# An antibody Fv against a Rheinheimera DUF1488 family protein

This site poses a mixed chemical problem: acidic side chains surround exposed strand backbone and small hydrophobic patches. A binder must accommodate the charge while fitting closely enough to make backbone hydrogen bonds. The target is a DUF1488 family protein from Rheinheimera, possibly a single domain of it.

Target: MINGITLTAQEALQQFSLPQLIGRKCVVVAQAYGNGSVDMVFGEIADPAACEIDEEKTAALFVEYQANDDWHIVDLEADAPLVLLEETA

Starting Fv: VH: EVQLVESGGGLVQPGGSLRLSCVASGLTIGNFEMSWVRQAPGKGLEWVSAIGRRTDNTYYSDSVKGRFTISRDSSMNTLYLQMDSLRVEDTAVYFCARMVDRISSSRPGWSLYALYWGQGTLVTVSS VL: QSVVTQPPSVSAAPGQKVTISCSGGSFNIGGNTVSWYQQLPGTAPKLLIYDNNKRRSGIPDRFSGSKSGTSATLDITGLQTGDEADYYCGTRDDSSRSVVFGGGTKLTVL

Predicted structure:
Amino acid sequence: MINGITLTAQEALQQFSLPQLIGRKCVVVAQAYGNGSVDMVFGEIADPAACEIDEEKTAALFVEYQANDDWHIVDLEADAPLVLLEETA
Amino acid sequence: EVQLVESGGGLVQPGGSLRLSCVASGLTIGNFEMSWVRQAPGKGLEWVSAIGRRTDNTYYSDSVKGRFTISRDSSMNTLYLQMDSLRVEDTAVYFCARMVDRISSSRPGWSLYALYWGQGTLVTVSS
Amino acid sequence: QSVVTQPPSVSAAPGQKVTISCSGGSFNIGGNTVSWYQQLPGTAPKLLIYDNNKRRSGIPDRFSGSKSGTSATLDITGLQTGDEADYYCGTRDDSSRSVVFGGGTKLTVL
């Protein structure tokens, strides 16, 4: 089992400063299917300056993950759940 | 302010070559997926090629695959399109675009769209 | 011809509403979000709407987008002569992993 703290994106921003969050490993829902199943991905909290549209914040947090050598961004709304993982050496 | 400025268009004969440039300001070109989109005179928009963020993975429409090469130079903050074996049907205005490629935890599916556009450069392929 | 279709033209008088449709399939509009672009004569396209219904900063609320199934619409209310332009929808095409644009719609304000 992966150890971490389960919270919403809004709760994460209430408990941590943004500099403390950027680069943190996490697990998030990347896509939901109509049959109730979801894709879960391991990613990192991204710097929102690289993710914003016209300096307008489009989500509460952004998570960057890599699949098949491409980088992708997942938008997390304020109430979206994530698991902040414990850092291991 | 974000600006994308294309150059390198012109008149060329079929079978010839051109290299288009797109100089970016107000963004770091390597941090984003970038695309070329073209528009033939009196016609609609057609995606041509893209280069992925951070990895330089490249993608091409079937109509240009094998003839065009997208690249970028991060030190010059410039995107390129090398166009070889040009055909009359490649005649178009070519736009450089900064793309958004995202998914969301709150809805299914991908978002892929062109956020910032240059003003375009005209390529005319004619005898 | 694009796999995503739009009516070639629409028209209405100033102050009226127009609806521009965008039709595709399960592996483009049906599975992915839709964006809308305005292209004024002689200019580059400009993004208006992204993620189906979100207006870009600075776009007035008389422009609105929606998506249902494999179709999307752009509604423009309070039509102005300055809205006369070509309008394109765009979405991700799953097979090419790239953007596919609709064929475009010329809006004439009479």

Structures and binding effects here are a model's plausible guesses, not measurements. Numbering is sequential along each chain. Antibody residues are labelled heavy or light; all others are the target's.

Initially, CDR-H3 pairs with the strand carrying I73 and D75, and CDR-H2 meets E64, D69 and D70. Each candidate is compared with the baseline, the best design so far.

## Heavy I103L, heavy S105M and light G31S

In CDR-H3, heavy I103 packs against A30, Y65 and V74, while heavy S105 touches V29 and hydrogen-bonds to D75's backbone. Light G31, in CDR-L1, has no steady contact. Predicted binding improves, and all three replacements enter the baseline.

Heavy L103 trades V74 for Q31, and heavy M105 leaves D75 to cover V29, A80 and P81. Light S31 stays uninvolved. Extra hydrophobic burial may help, though this candidate cannot apportion credit.

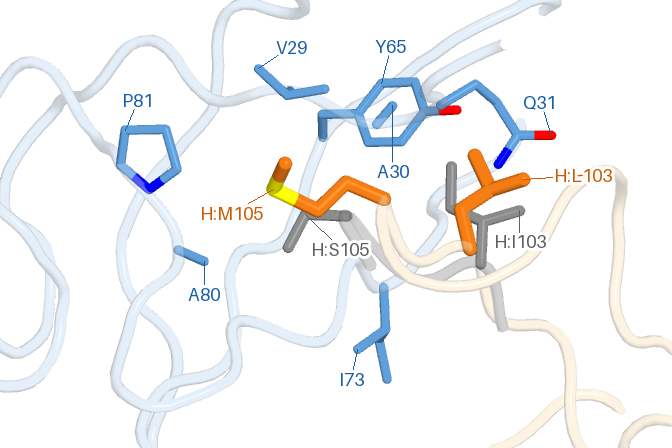
Heavy I103L and S105M near V29, A30, Y65, A80 and P81, with old side chains gray, new ones orange and target residues blue. Throughout, dashed lines are the polar contacts of just the one model drawn; some don't hold up in repeat predictions, and the text doesn't count them.

## Heavy D101E

Heavy D101, in CDR-H3, hydrogen-bonds to H72. The glutamate variant is predicted to bind better and becomes the baseline.

The bond persists, and light R97 gains a salt bridge to D70. An extra methylene may let the carboxylate reach H72 more comfortably.

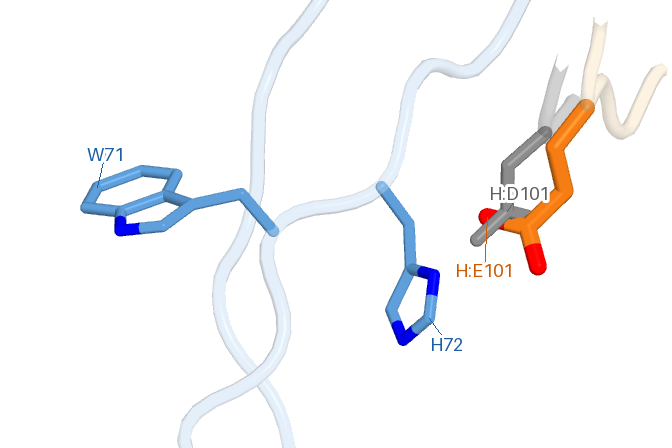
Heavy D101E beside W71 and H72.

## Heavy R54K

Heavy R54, in CDR-H2, forms a salt bridge with E64 and rests against W71. With lysine, predicted binding is about as strong as before, so the baseline stands.

Both contacts survive, suggesting that either long, positive side chain serves.

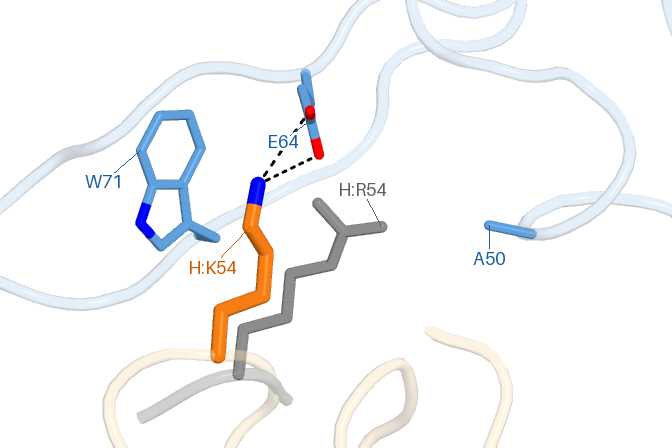
Heavy R54K with A50, E64 and W71.

## Heavy L103Q

Heavy L103 contacts A30, Q31 and Y65 while its backbone pairs with I73 and D75. Under this replacement, predicted binding is better, and glutamine is carried forward.

Heavy Q103 keeps the pairing and the A30 contact, and hydrogen-bonds to Y65. Heavy R107 gains a salt bridge to D75, although acidic light D51 also approaches that aspartate. The amide probably helps by giving the tyrosine a polar partner.

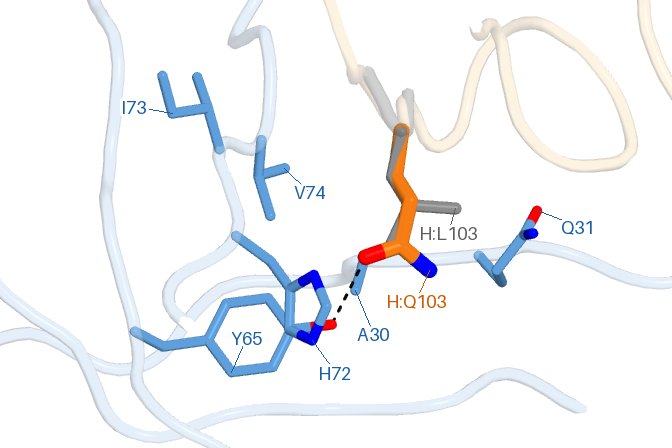
Heavy L103Q among A30, Q31, Y65, I73 and V74.

## Heavy M105S

Heavy M105 covers V29, A80 and P81. On returning to serine, predicted binding suffers, and methionine stays.

Serine regains a backbone bond with D75 but reaches only V29 of that patch. The heavy S104 backbone bond to A30 and the heavy R107 bridge to D75 disappear. Methionine's nonpolar reach seems to anchor this stretch of loop.

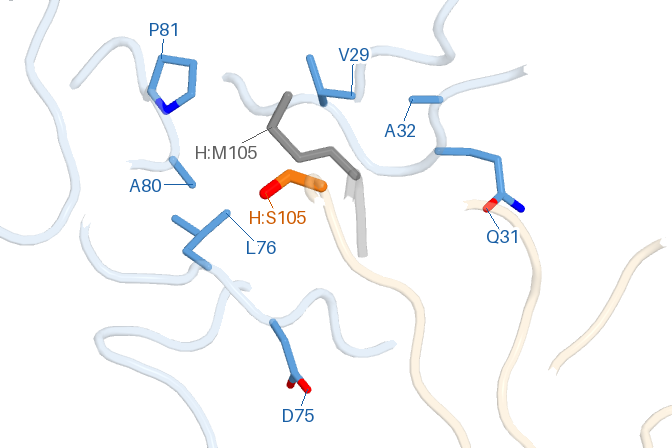
Heavy M105S near V29, D75, A80 and P81.

## Heavy E101D

Heavy E101 hydrogen-bonds to H72. The aspartate variant shows no clear predicted gain or loss, and glutamate remains.

Aspartate only grazes H72 and I73, and the pose shifts: CDR-H1 gains bonds to A50 and E52, while those to the D69 and C51 backbones break. These may offset each other, so glutamate's earlier advantage appears to depend on context.

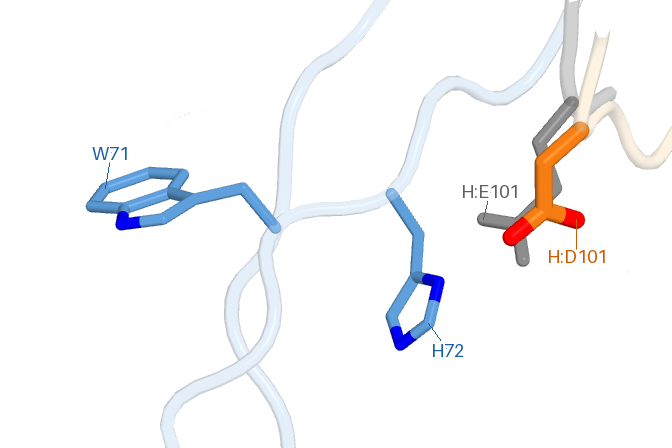
Heavy E101D alongside W71 and H72.

## Heavy E101N, M105P and G109P

Heavy E101 bonds to H72, heavy M105 covers its hydrophobic patch, and the backbone of heavy G109, also in CDR-H3, bonds to Q31. Following these replacements, predicted binding is far weaker, and none is kept.

Both hydrogen bonds vanish, and heavy P105 touches only V29 and L76. Two prolines may distort the loop, but their effects are inseparable from the asparagine's.

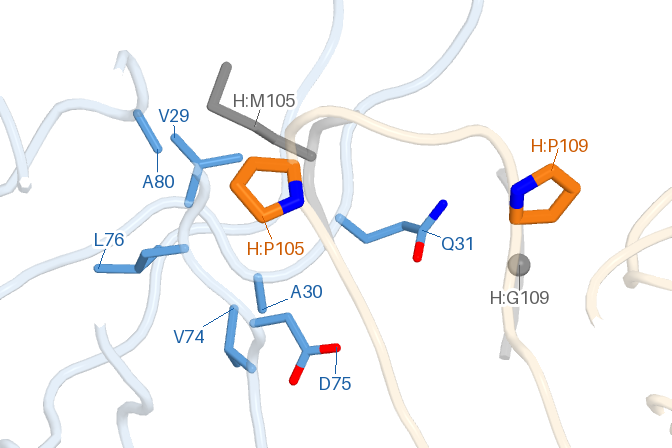
Heavy M105P and G109P near V29, Q31, L76 and A80.

## Heavy F32P, Q103I and S104R

Heavy F32, in CDR-H1, touches A50; heavy Q103 bonds to Y65; heavy S104 bonds to E77 and A30's backbone. Predicted binding is much worse, leaving the baseline unchanged.

Heavy P32 contacts E52 instead, and heavy I103 packs against Y65 without a hydrogen bond. Heavy R104 bridges to E56, D75 and E77 but loses A30. The added charge pairs apparently cannot offset the combined disruption.

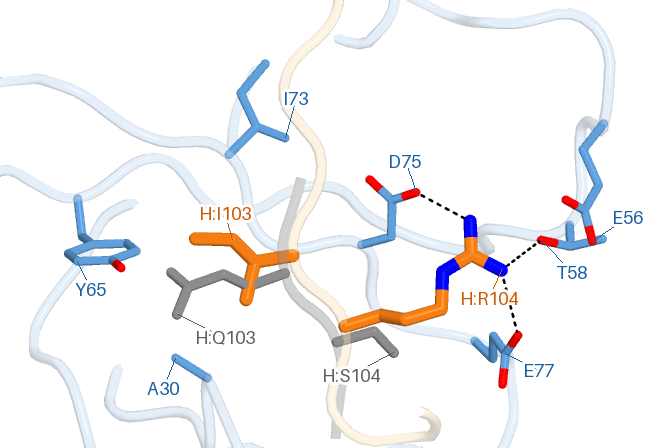
Heavy Q103I and S104R with A30, E56, Y65, D75 and E77.

## Heavy Y113R

Heavy Y113, in CDR-H3, lies against I53. Predicted binding is essentially unaffected by arginine, and tyrosine stays.

Arginine merely brushes I53, which light Y50 also leaves, while light D51 moves away from D75. Reduced repulsion may balance the lost packing.

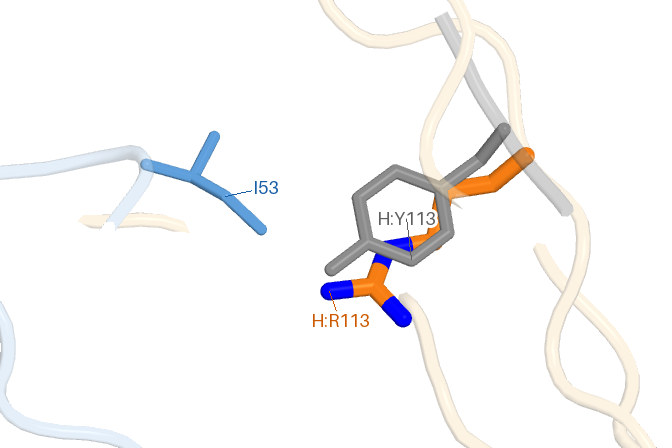
Heavy Y113R beside I53.

## Heavy T55S, M105S and W110F

Heavy T55, in CDR-H2, skims D69, D70 and W71. In CDR-H3, heavy M105 covers its patch and heavy W110 packs against H72. This variant is predicted to bind worse and is dropped.

Heavy S55 gains a bond to D70, but heavy S105 retains only V29 and heavy F110 leaves H72. Heavy M105S was unfavorable alone and could explain the decline.

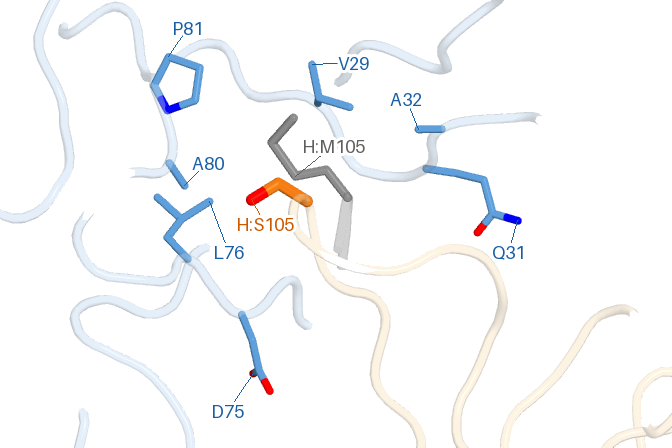
Heavy M105S with V29, A80 and P81.

## Heavy Q103Y

Heavy Q103 touches A30 and bonds to Y65. With tyrosine, predicted binding is far weaker, so glutamine stays.

The ring contacts V29, A30, Q31 and V74 and bonds to A32's backbone. However, the Y65 bond goes, heavy S104 loses A30, and heavy M105 loses A80. Its bulk probably displaces neighbors, despite making more contacts itself.

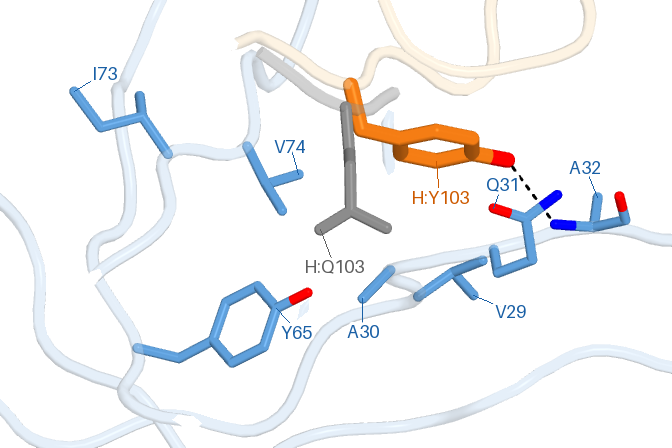
Heavy Q103Y among V29, A30, Q31, A32, Y65 and V74.

## Heavy Y113G

Heavy Y113 rests on I53. Under glycine, predicted binding is worse, and the replacement is discarded.

No steady contact remains here. Since arginine was tolerated with little I53 contact, the cost may come from an empty space or a more flexible loop.

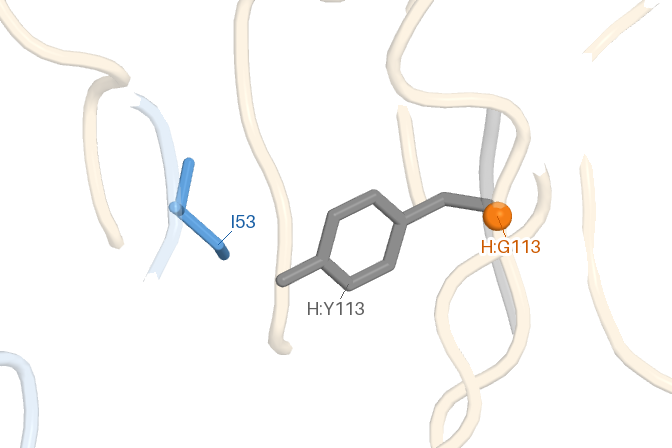
Heavy Y113G next to I53.

## Heavy Y116W

Heavy Y116, ending CDR-H3, hydrogen-bonds to D54. Predicted binding holds roughly steady with tryptophan, and the baseline stands.

The indole scarcely reaches D54, suggesting that this bond contributes little.

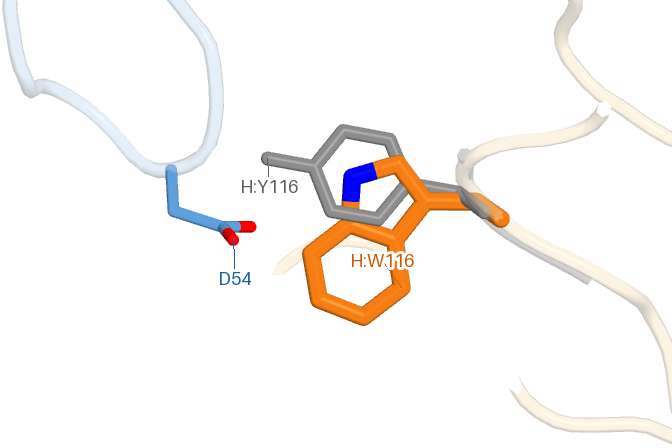
Heavy Y116W beside D54.

## Heavy N57Y, G109F and L115I

Heavy N57, in CDR-H2, bonds to D70 and D69's backbone. In CDR-H3, heavy G109 bonds to Q31 and heavy L115 contacts I53. The variant is predicted to bind much worse and is set aside.

The pose shifts and those hydrogen bonds disappear. Heavy Y57 rests against D70, and heavy I115 keeps I53, though heavy Y113 and light Y50 lose it. Either new ring could be responsible.

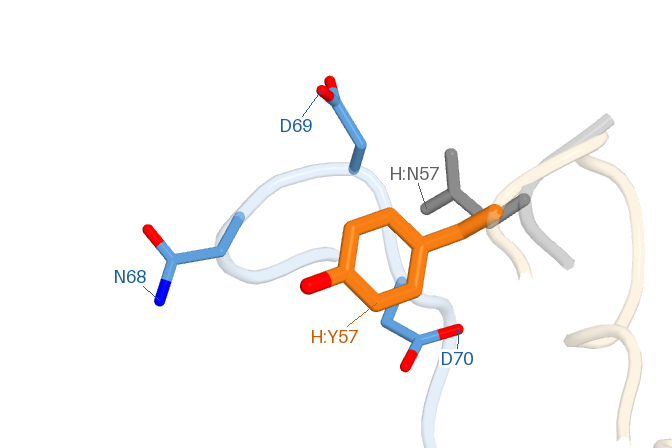
Heavy N57Y near N68, D69 and D70.

## Light S57Q

Light S57, in CDR-L2, hydrogen-bonds to E56. Following the replacement, predicted binding is much as before, and serine remains.

Glutamine only skims D54 and E56, so the bond looks dispensable, perhaps because water substitutes readily.

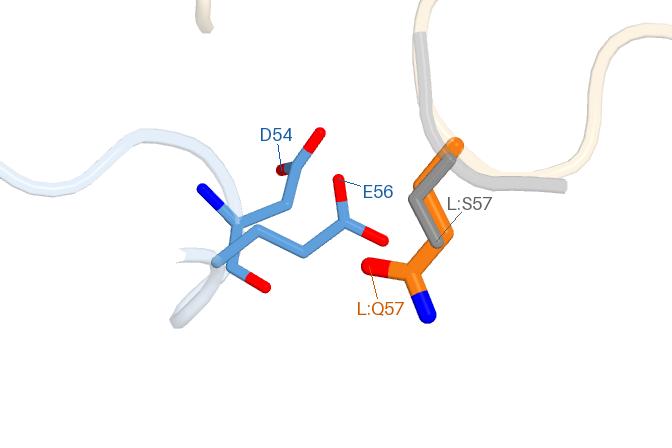
Light S57Q with D54 and E56.

## Heavy R107Y

Heavy R107, in CDR-H3, forms salt bridges with D75 and E77. Under tyrosine, predicted binding is about the same, and the baseline is retained.

Both bridges go, leaving slight contact with Q31. Their attraction may barely repay the cost of shedding water, which also argues against crediting them for the heavy L103Q gain.

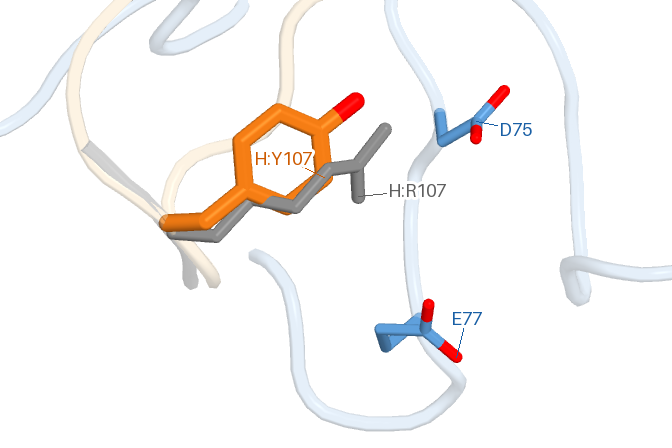
Heavy R107Y near D75 and E77.

## Heavy R98Y, G109N and Y113F

Heavy R98, at the base of CDR-H3, grazes A50 and E52; heavy G109 bonds to Q31; heavy Y113 contacts I53. Predicted binding suffers, and none is adopted.

Heavy Y98 makes no steady contact and heavy F113 keeps I53. Heavy N109 loses the Q31 bond, but heavy Q103 and P108 form new ones. The contacts do not clearly explain the decline.

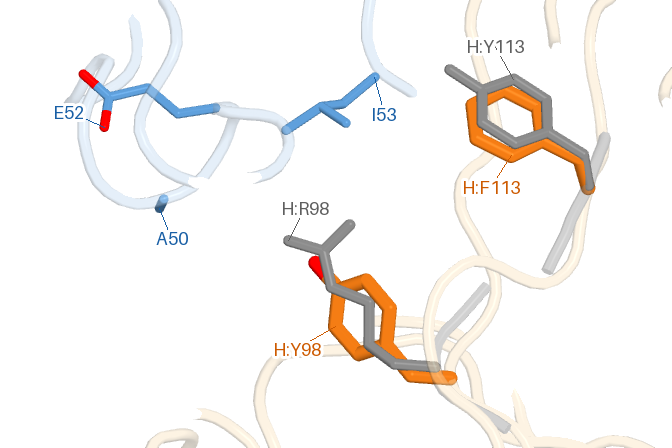
Heavy Y113F and R98Y with A50, E52 and I53.

## Heavy N57K, E101V and G109T

Heavy N57 bonds to D69 and D70, heavy E101 to H72, and heavy G109 to Q31. This variant is predicted to bind far worse and is dropped.

No reliable binding arrangement emerges. Altering three hydrogen-bonding positions together may be too disruptive, but none can be singled out.

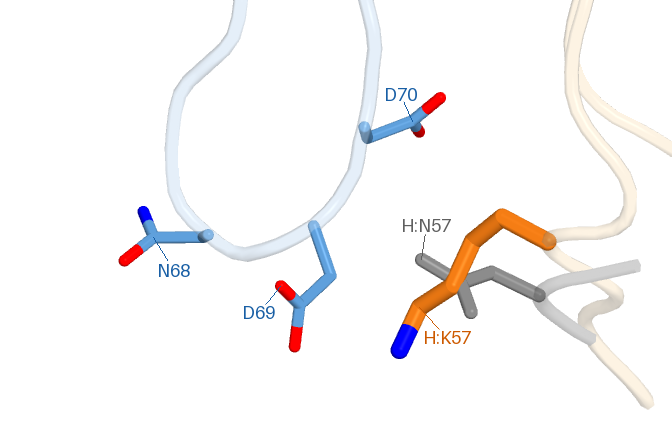
Heavy N57K beside N68, D69 and D70.

## The final design

The best design is the heavy L103Q candidate, which differs from the start by heavy D101E, I103Q and S105M and light G31S. Its modelled interface is confident, and its predicted binding is far better than the start's.

Final Fv: VH: EVQLVESGGGLVQPGGSLRLSCVASGLTIGNFEMSWVRQAPGKGLEWVSAIGRRTDNTYYSDSVKGRFTISRDSSMNTLYLQMDSLRVEDTAVYFCARMVERQSMSRPGWSLYALYWGQGTLVTVSS VL: QSVVTQPPSVSAAPGQKVTISCSGGSFNIGSNTVSWYQQLPGTAPKLLIYDNNKRRSGIPDRFSGSKSGTSATLDITGLQTGDEADYYCGTRDDSSRSVVFGGGTKLTVL

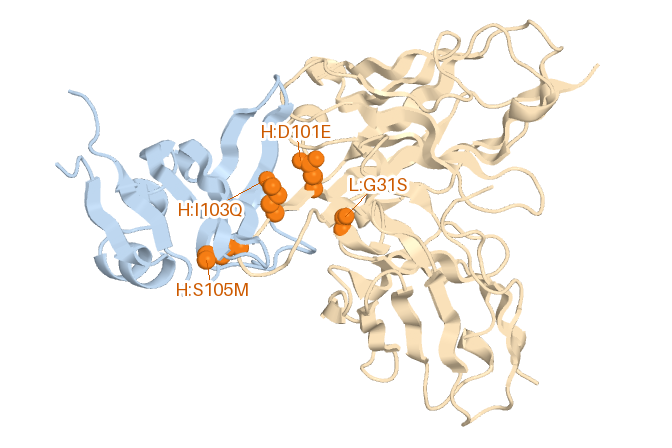
The final complex, target pale blue and binder pale orange, with side chains that differ from the start as orange spheres.

## What this target wants

The predictions favor a CDR-H3 paired backbone to backbone with A30, I73 and D75. The clearest preferences are glutamine at heavy 103, bonding to Y65, and methionine at heavy 105, spanning V29, A80 and P81. Glutamate at heavy 101 suits H72, though its advantage over aspartate varies. Around these, the model retains heavy R102 against D75 and heavy R53 against E64, both untested, while heavy 54 accepts arginine or lysine.

The polar contacts of heavy R107, heavy Y116 and light S57 each appear dispensable. The predictions disfavor tyrosine at heavy 103, serine at heavy 105 and glycine at heavy 113. Replacing heavy N57 or G109, or introducing prolines, also looks risky, although these were tried only in combinations. On this acidic surface, predicted gains seem to come more from fit than from additional salt bridges.